Client: The site on this bacterial transcriptional regulator mixes arginines and glutamates with tyrosines and exposed loop backbone. How does an antibody Fv satisfy opposite charges so close together?

Target sequence: MTGSAVSKRIGKRIRQIRGGKSISQEDLAGDAGLNRAYVGYIERGERNPSTETLARIAKALKVPLQKLFE

Starting design: VH: EVKLVESGGGLVAPGGSLKLSCAASGFTFSTYQMSWVRQTPEKRLEWVAYIARNSDDIYYPDTVKGRFTISRDNAKNTLYLQMSSLKSEDTAIYYCIRYKNHFDYWGQGTTLTVSS VL: DVLMTQTPLSLPVSLGDQASISCRSSQTLEDDDGKIRLEWYLQKPGQSPKLLIYRASNRYSGVPDRFSGSGSGTDFTLKISRVEAEDLGVYYCFQILEYPFTFGGGTKLEIK

Backbone model:
Amino acid sequence: MTGSAVSKRIGKRIRQIRGGKSISQEDLAGDAGLNRAYVGYIERGERNPSTETLARIAKALKVPLQKLFE
Amino acid sequence: EVKLVESGGGLVAPGGSLKLSCAASGFTFSTYQMSWVRQTPEKRLEWVAYIARNSDDIYYPDTVKGRFTISRDNAKNTLYLQMSSLKSEDTAIYYCIRYKNHFDYWGQGTTLTVSS
Amino acid sequence: DVLMTQTPLSLPVSLGDQASISCRSSQTLEDDDGKIRLEWYLQKPGQSPKLLIYRASNRYSGVPDRFSGSGSGTDFTLKISRVEAEDLGVYYCFQILEYPFTFGGGTKLEIK
Repeated sequence: MTGSAVSKRIGKRIRQIRGGKSISQEDLAGDAGLNRAYVGYIERGERNPSTETLARIAKALKVPLQKLFE
Repeated sequence: EVKLVESGGGLVAPGGSLKLSCAASGFTFSTYQMSWVRQTPEKRLEWVAYIARNSDDIYYPDTVKGRFTISRDNAKNTLYLQMSSLKSEDTAIYYCIRYKNHFDYWGQGTTLTVSS
Repeated sequence: DVLMTQTPLSLPVSLGDQASISCRSSQTLEDDDGKIRLEWYLQKPGQSPKLLIYRASNRYSGVPDRFSGSGSGTDFTLKISRVEAEDLGVYYCFQILEYPFTFGGGTKLEIK
């Protein structure tokens, strides 16, 4: 599965928020209950995650879900 | 004490089906990602299935994709592997493994033999 | 797929010797944060594998300090400073950088 422009934008936003909070990819994955490899694919726009997956990521980042779409 | 106990292995003819179970205890199962890894008679290890804690991310390598289905029941603390269209190369010891940032506990294994 | 190659296939030792086991990957194992996604396992006779080292160099809880892991890029080493009888078995390296996660072929540590 290749990423779309929307998937790439969401992934970039996740990485920006995570970086701003000094959270490693591994720690984000652990808090969200996901594999680090999968979080890497999401951040690079290589996977199109479900809304449930995005909600778990937003919760782990301690931001509202809509923040991931900005 | 962490325990992962696999069951359901046995002898199956080629083309057959079998379902493995893994009973978890001694830790909070619902917070761990889970995998199945198999060990062939030649002692090679192969990762064959992965499932996230809420079942919202699942992965299979091509060698088993379409034939194996991983699932979990967090209320019963149980991991499953449904196998179909079995081949002789599926003969192996199947291990249930937990993951949180690294794969830190393996069960004792259950043996599948696929033989005509 | 990431190919993992272990050498040697068999490593005969005397108790008290230093042992060194090599693992080579077909691509770098560094993730997006620069962490190395390599694990080492020991499978003692009749047992399931047990985790020894994660992220190439970190000893898992309860693993004696005679075990050490090192390496970067595509070349990784597990060292045992003084082999004890309980260290005998088959050692595996395992990459968890990319799906499908893949193992090395194993190195059997055995008495001369």

Consultant: It starts with light-chain aspartates facing target arginines, light-chain arginines facing target Glu26, and the heavy chain against the target's Gly33 to Asn35 loop. Numbering is sequential along each chain. All structures and binding effects here are computed, not measured. Each step is compared with the working design, the best so far.

Client: Is heavy-chain F103L beneficial, detrimental or neutral?

Consultant: Beneficial, by a large predicted margin, and it enters the working design. Neither side chain at this CDR-H3 position touches the target steadily, so the effect is presumably indirect, perhaps through loop packing. Light-chain Ile96 gains a backbone hydrogen bond to target Arg36, and light-chain Tyr99 meets target Asn35 as heavy-chain Gln33 loses contact with it.

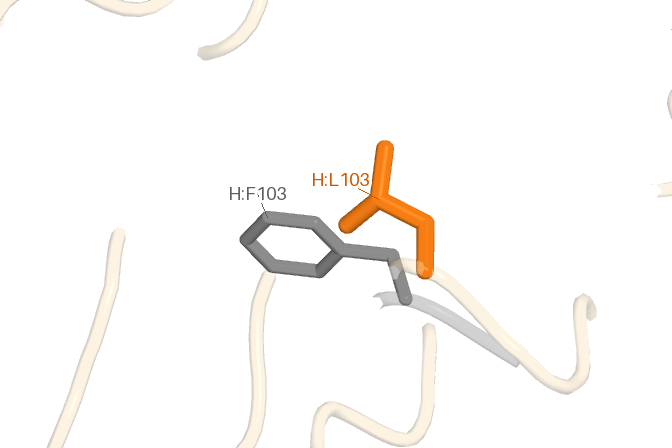
Heavy-chain F103L, with the old side chain gray and the new orange; target residues, blue in these close-ups, are too distant to appear. Dashes in these pictures mark polar contacts in a single prediction; the text follows the consensus of the predictions, so the two can differ.

Client: Is heavy-chain D57R predicted to raise or lower binding?

Consultant: It's predicted to lower it sharply, so Asp57 stays. This CDR-H2 aspartate rests against target Tyr38. Arginine keeps that contact and adds a hydrogen bond, so the contacts don't explain the loss. Positive charge may be unwelcome in a loop that also faces target Arg56.

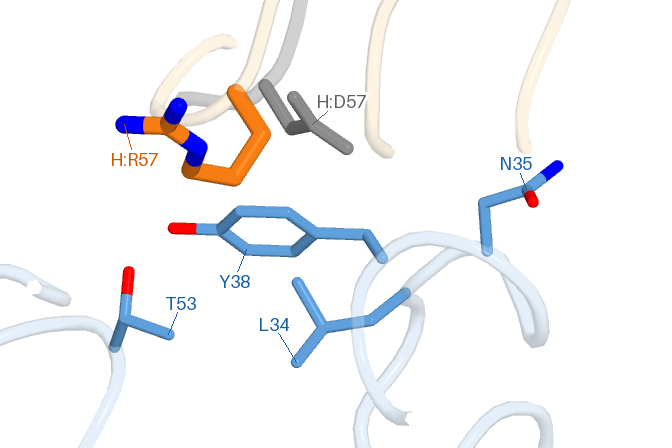
Heavy-chain D57R with target Leu34, Asn35, Tyr38 and Thr53.

Client: Any predicted binding benefit from heavy-chain R53T?

Consultant: Yes, a clear predicted benefit, and it carries forward. The CDR-H2 arginine lies against target Gly33 but near the like charge of target Arg56. Threonine keeps the Gly33 contact, adds a backbone-to-backbone hydrogen bond there, and hydrogen-bonds to Arg56. Trading repulsion for polar pairing plausibly explains the gain.

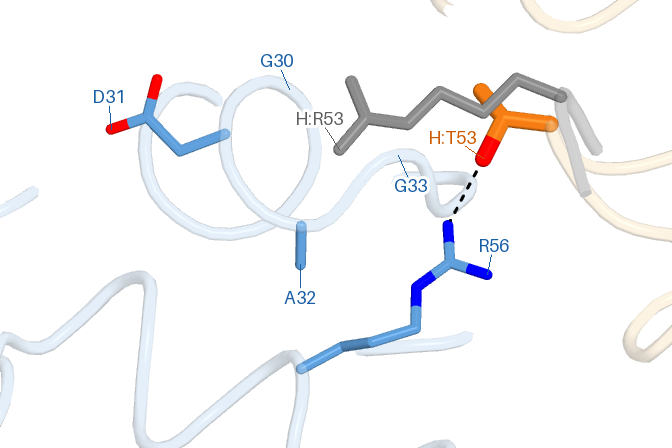
Heavy-chain R53T with target Gly30 to Gly33 and Arg56.

Client: True or false: light-chain K35R is expected to favor binding.

Consultant: False; predicted binding is about the same, and Lys35 stays. In CDR-L1, lysine only grazes target Ser24. Arginine forms a salt bridge with target Glu26, but light-chain Arg55 loses its own, so one partner may simply replace another.

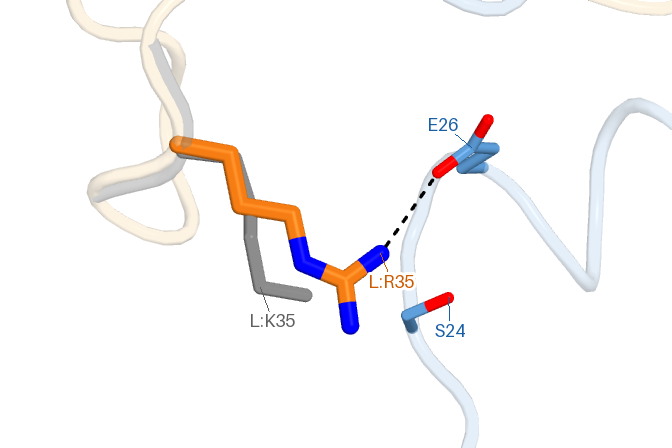
Light-chain K35R with target Ser24 and Glu26.

Client: Would you expect light-chain R37P to loosen the hold?

Consultant: No, the modelled hold is essentially unchanged, and Arg37 remains. This CDR-L1 arginine touches target Glu26 and Arg36, attracting the first and repelling the second. Proline makes no lasting contact, so the lost attraction and relieved repulsion may cancel.

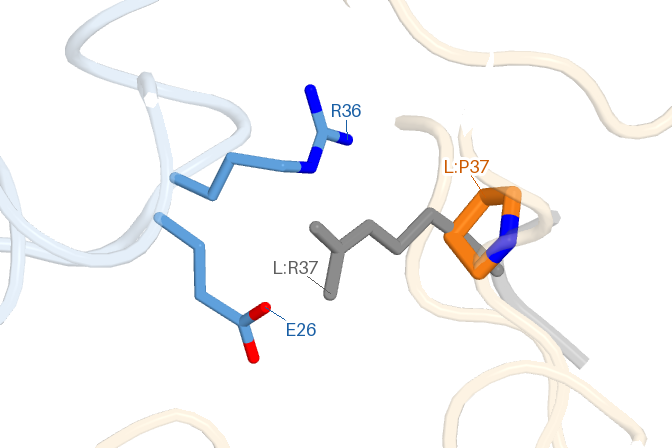
Light-chain R37P with target Glu26 and Arg36.

Client: Is the light-chain D32N variant predicted to be a stronger binder or a weaker one?

Consultant: A much weaker one, by prediction, so Asp32 stays. This CDR-L1 aspartate forms a salt bridge with target Arg44 and hydrogen-bonds to target Gln25 and, through its backbone, Arg15. Asparagine is similar in size but only brushes Gln25 and Arg44. The negative charge appears to anchor this network, despite nearby target Glu43.

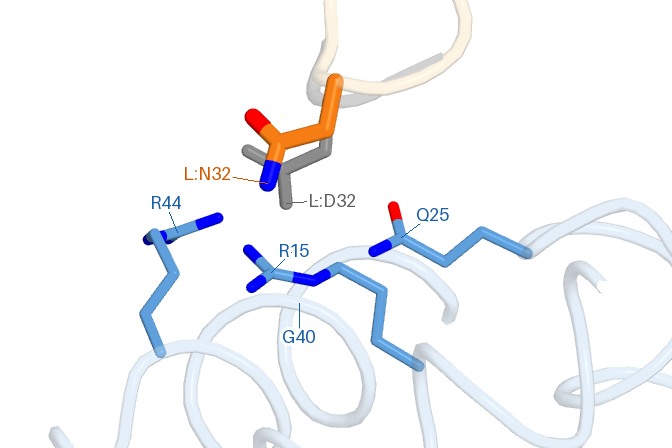
Light-chain D32N with target Arg15, Gln25, Gly40 and Arg44.

Client: Which label fits light-chain E98N: beneficial, detrimental or neutral?

Consultant: Neutral in the predictions, so Glu98 remains. Both side chains at this CDR-L3 position hydrogen-bond to target Tyr41, suggesting that the contact needs a polar partner but no charge.

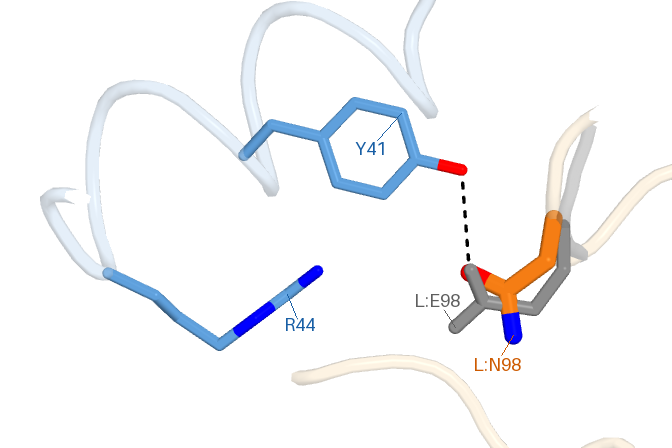
Light-chain E98N with target Tyr41 and Arg44.

Client: Does light-chain D31S move predicted binding up or down?

Consultant: Down, most likely, and Asp31 stays. This CDR-L1 aspartate lies against target Arg36 in a salt bridge, whereas serine scarcely reaches it. Light-chain Asp33 also loses its links to target Arg18 and Gln25. Light-chain Asp32 gains a salt bridge with target Arg15, apparently too little to compensate.

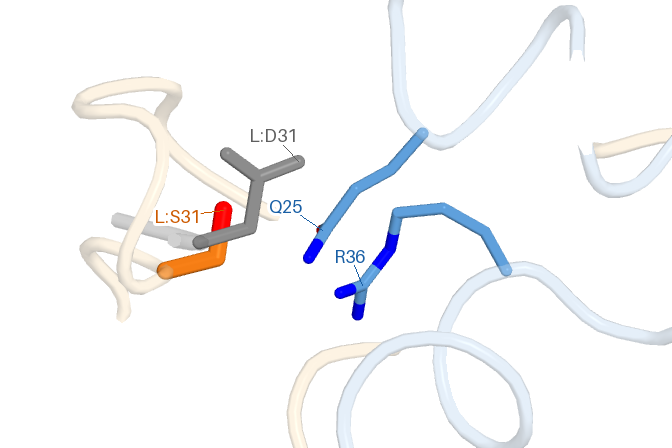
Light-chain D31S with target Gln25 and Arg36.

Client: Does light-chain D31E bring any benefit?

Consultant: None. It's a large predicted liability and is dropped. Glutamate bridges to both target Arg36 and Arg44 but lacks aspartate's close fit against Arg36. Light-chain Asp32 loses its Gln25 hydrogen bond and its packing against Arg44, although new salt bridges appear elsewhere. Taken with serine, this suggests position 31 needs both negative charge and short reach.

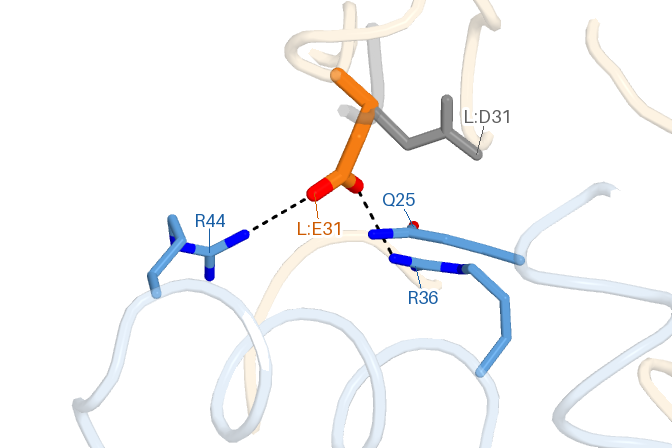
Light-chain D31E with target Gln25, Arg36 and Arg44.

Client: Heavy-chain Y99T is predicted to favor binding: true or false?

Consultant: False; binding is expected to be about the same, and the tyrosine stays. Its CDR-H3 ring leans on target Asn35, while threonine makes no steady contact. Heavy-chain Asn101 gains a hydrogen bond to target Glu26, which may offset a modest loss.

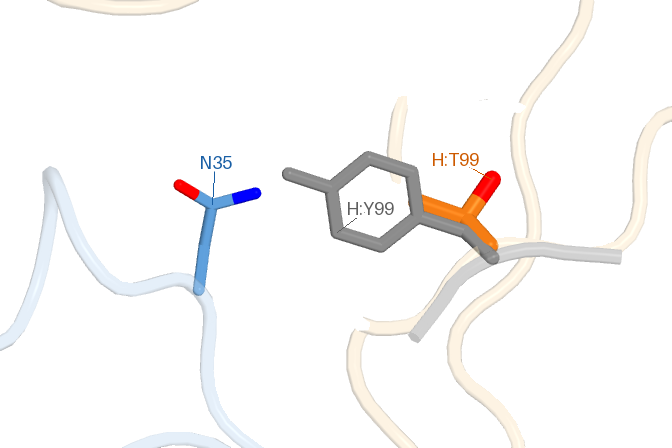
Heavy-chain Y99T with target Asn35.

Client: Would heavy-chain N54Y be expected to loosen the hold?

Consultant: No, it's predicted to tighten it clearly, and it joins the working design. The CDR-H2 asparagine hydrogen-bonds to target Arg56; tyrosine lies against that arginine instead. Heavy-chain Thr53 swaps its Arg56 hydrogen bond for another to the target's Gly33 backbone, and heavy-chain Asn101 gains one to Glu26. An aromatic ring suits arginine's flat, charged end, which may account for the improvement.

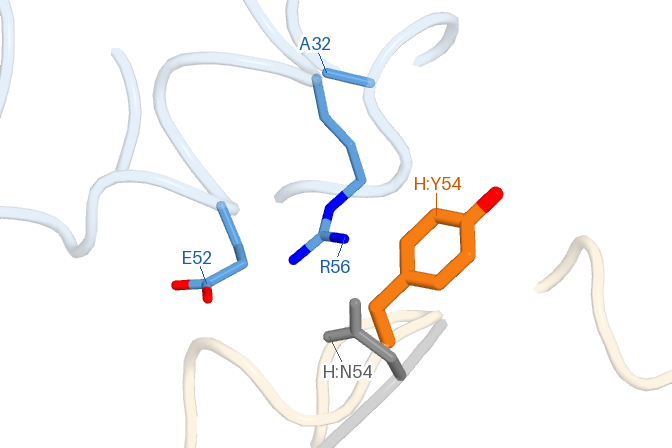
Heavy-chain N54Y with target Ala32, Glu52 and Arg56.

Client: Which describes heavy-chain N101H better in the predictions, stronger or weaker?

Consultant: Neither; it's predicted to bind equivalently, so Asn101 remains. In CDR-H3, asparagine touches target Glu26 and hydrogen-bonds to it. Histidine keeps only the touch, suggesting that this bond contributes little.

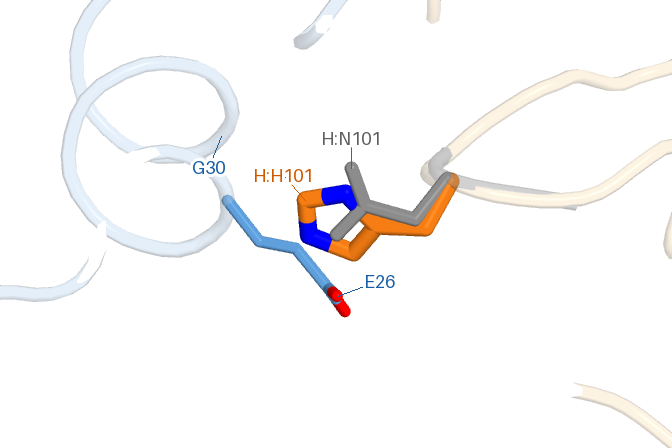
Heavy-chain N101H with target Glu26 and Gly30.

Client: On the present working design, is light-chain K35R beneficial, detrimental or neutral?

Consultant: Neutral again, as computed, and not kept. Arginine once more trades a glancing contact with target Ser24 for a salt bridge with Glu26, this time displacing nothing. Partner swapping therefore can't be the whole explanation; another bridge to Glu26 may just be worth little.

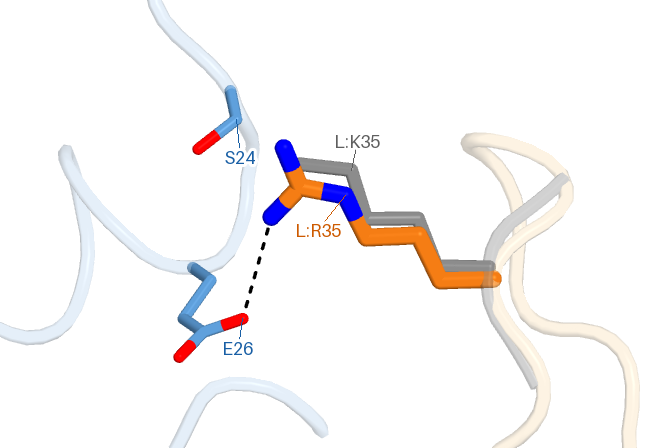
Light-chain K35R with target Ser24 and Glu26.

Client: Would light-chain L97I be expected to raise or lower binding?

Consultant: Neither; predicted binding is essentially unchanged, so Leu97 stays. This CDR-L3 residue hydrogen-bonds to target Arg36 through its backbone, which isoleucine does too.

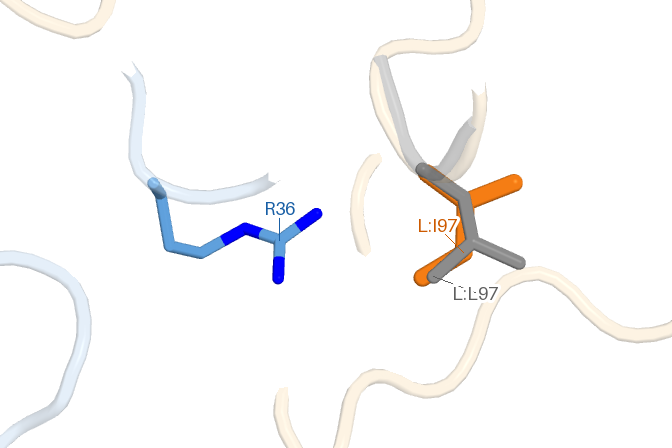
Light-chain L97I with target Arg36.

Client: Any benefit from light-chain F101V?

Consultant: No predicted benefit, no harm, and Phe101 remains. The CDR-L3 ring sits against target Asn35 and Ala37, and valine loses both contacts. Light-chain Tyr99 also covers those residues, perhaps making the ring dispensable.

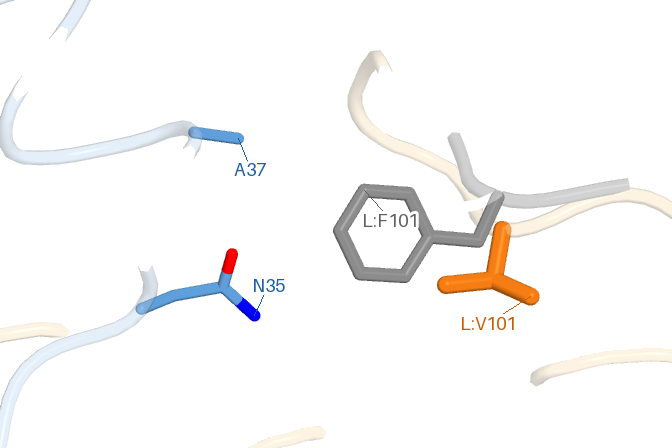
Light-chain F101V with target Asn35 and Ala37.

Client: Which design comes out best overall?

Consultant: The one with heavy-chain R53T+N54Y+F103L and the original light chain. It is predicted to bind far better than the start, with a confidently modelled interface.

Final design: VH: EVKLVESGGGLVAPGGSLKLSCAASGFTFSTYQMSWVRQTPEKRLEWVAYIATYSDDIYYPDTVKGRFTISRDNAKNTLYLQMSSLKSEDTAIYYCIRYKNHLDYWGQGTTLTVSS VL: DVLMTQTPLSLPVSLGDQASISCRSSQTLEDDDGKIRLEWYLQKPGQSPKLLIYRASNRYSGVPDRFSGSGSGTDFTLKISRVEAEDLGVYYCFQILEYPFTFGGGTKLEIK

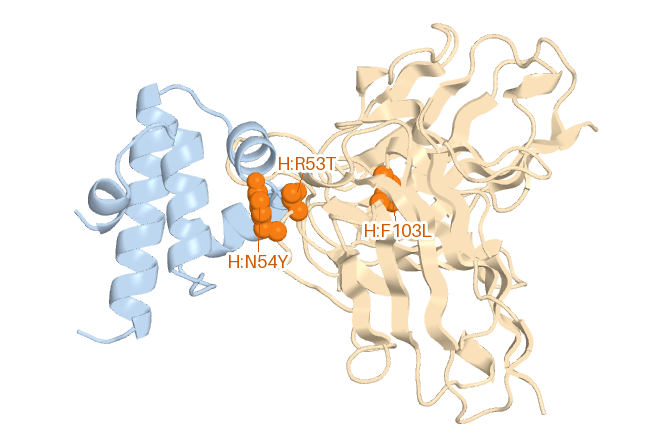
The final complex, with the target pale blue, the binder pale orange and the changed side chains as orange spheres.

Client: So what does this target want from a binder?

Consultant: The predictions favor short, acidic side chains at light-chain 31 and 32, facing target Arg36 and Arg44. Near target Gly33 and Arg56, they favor a small polar residue at heavy-chain 53 and an aromatic ring at 54. They also prefer aspartate to arginine at heavy-chain 57, and leucine to phenylalanine at heavy-chain 103, which makes no steady contact.

Heavy-chain Gln33, Tyr50 and Asp56 and light-chain Asp33 and Tyr99 also line the interface, though no step tests them. Heavy-chain 99 and 101 and light-chain 35, 37, 97, 98 and 101 each tolerate the single change tried.

The predictions argue against arginine at heavy-chain 53 or 57, removing the charge at light-chain 31 or 32, and lengthening light-chain Asp31. An extra salt bridge to target Glu26 brings no predicted gain.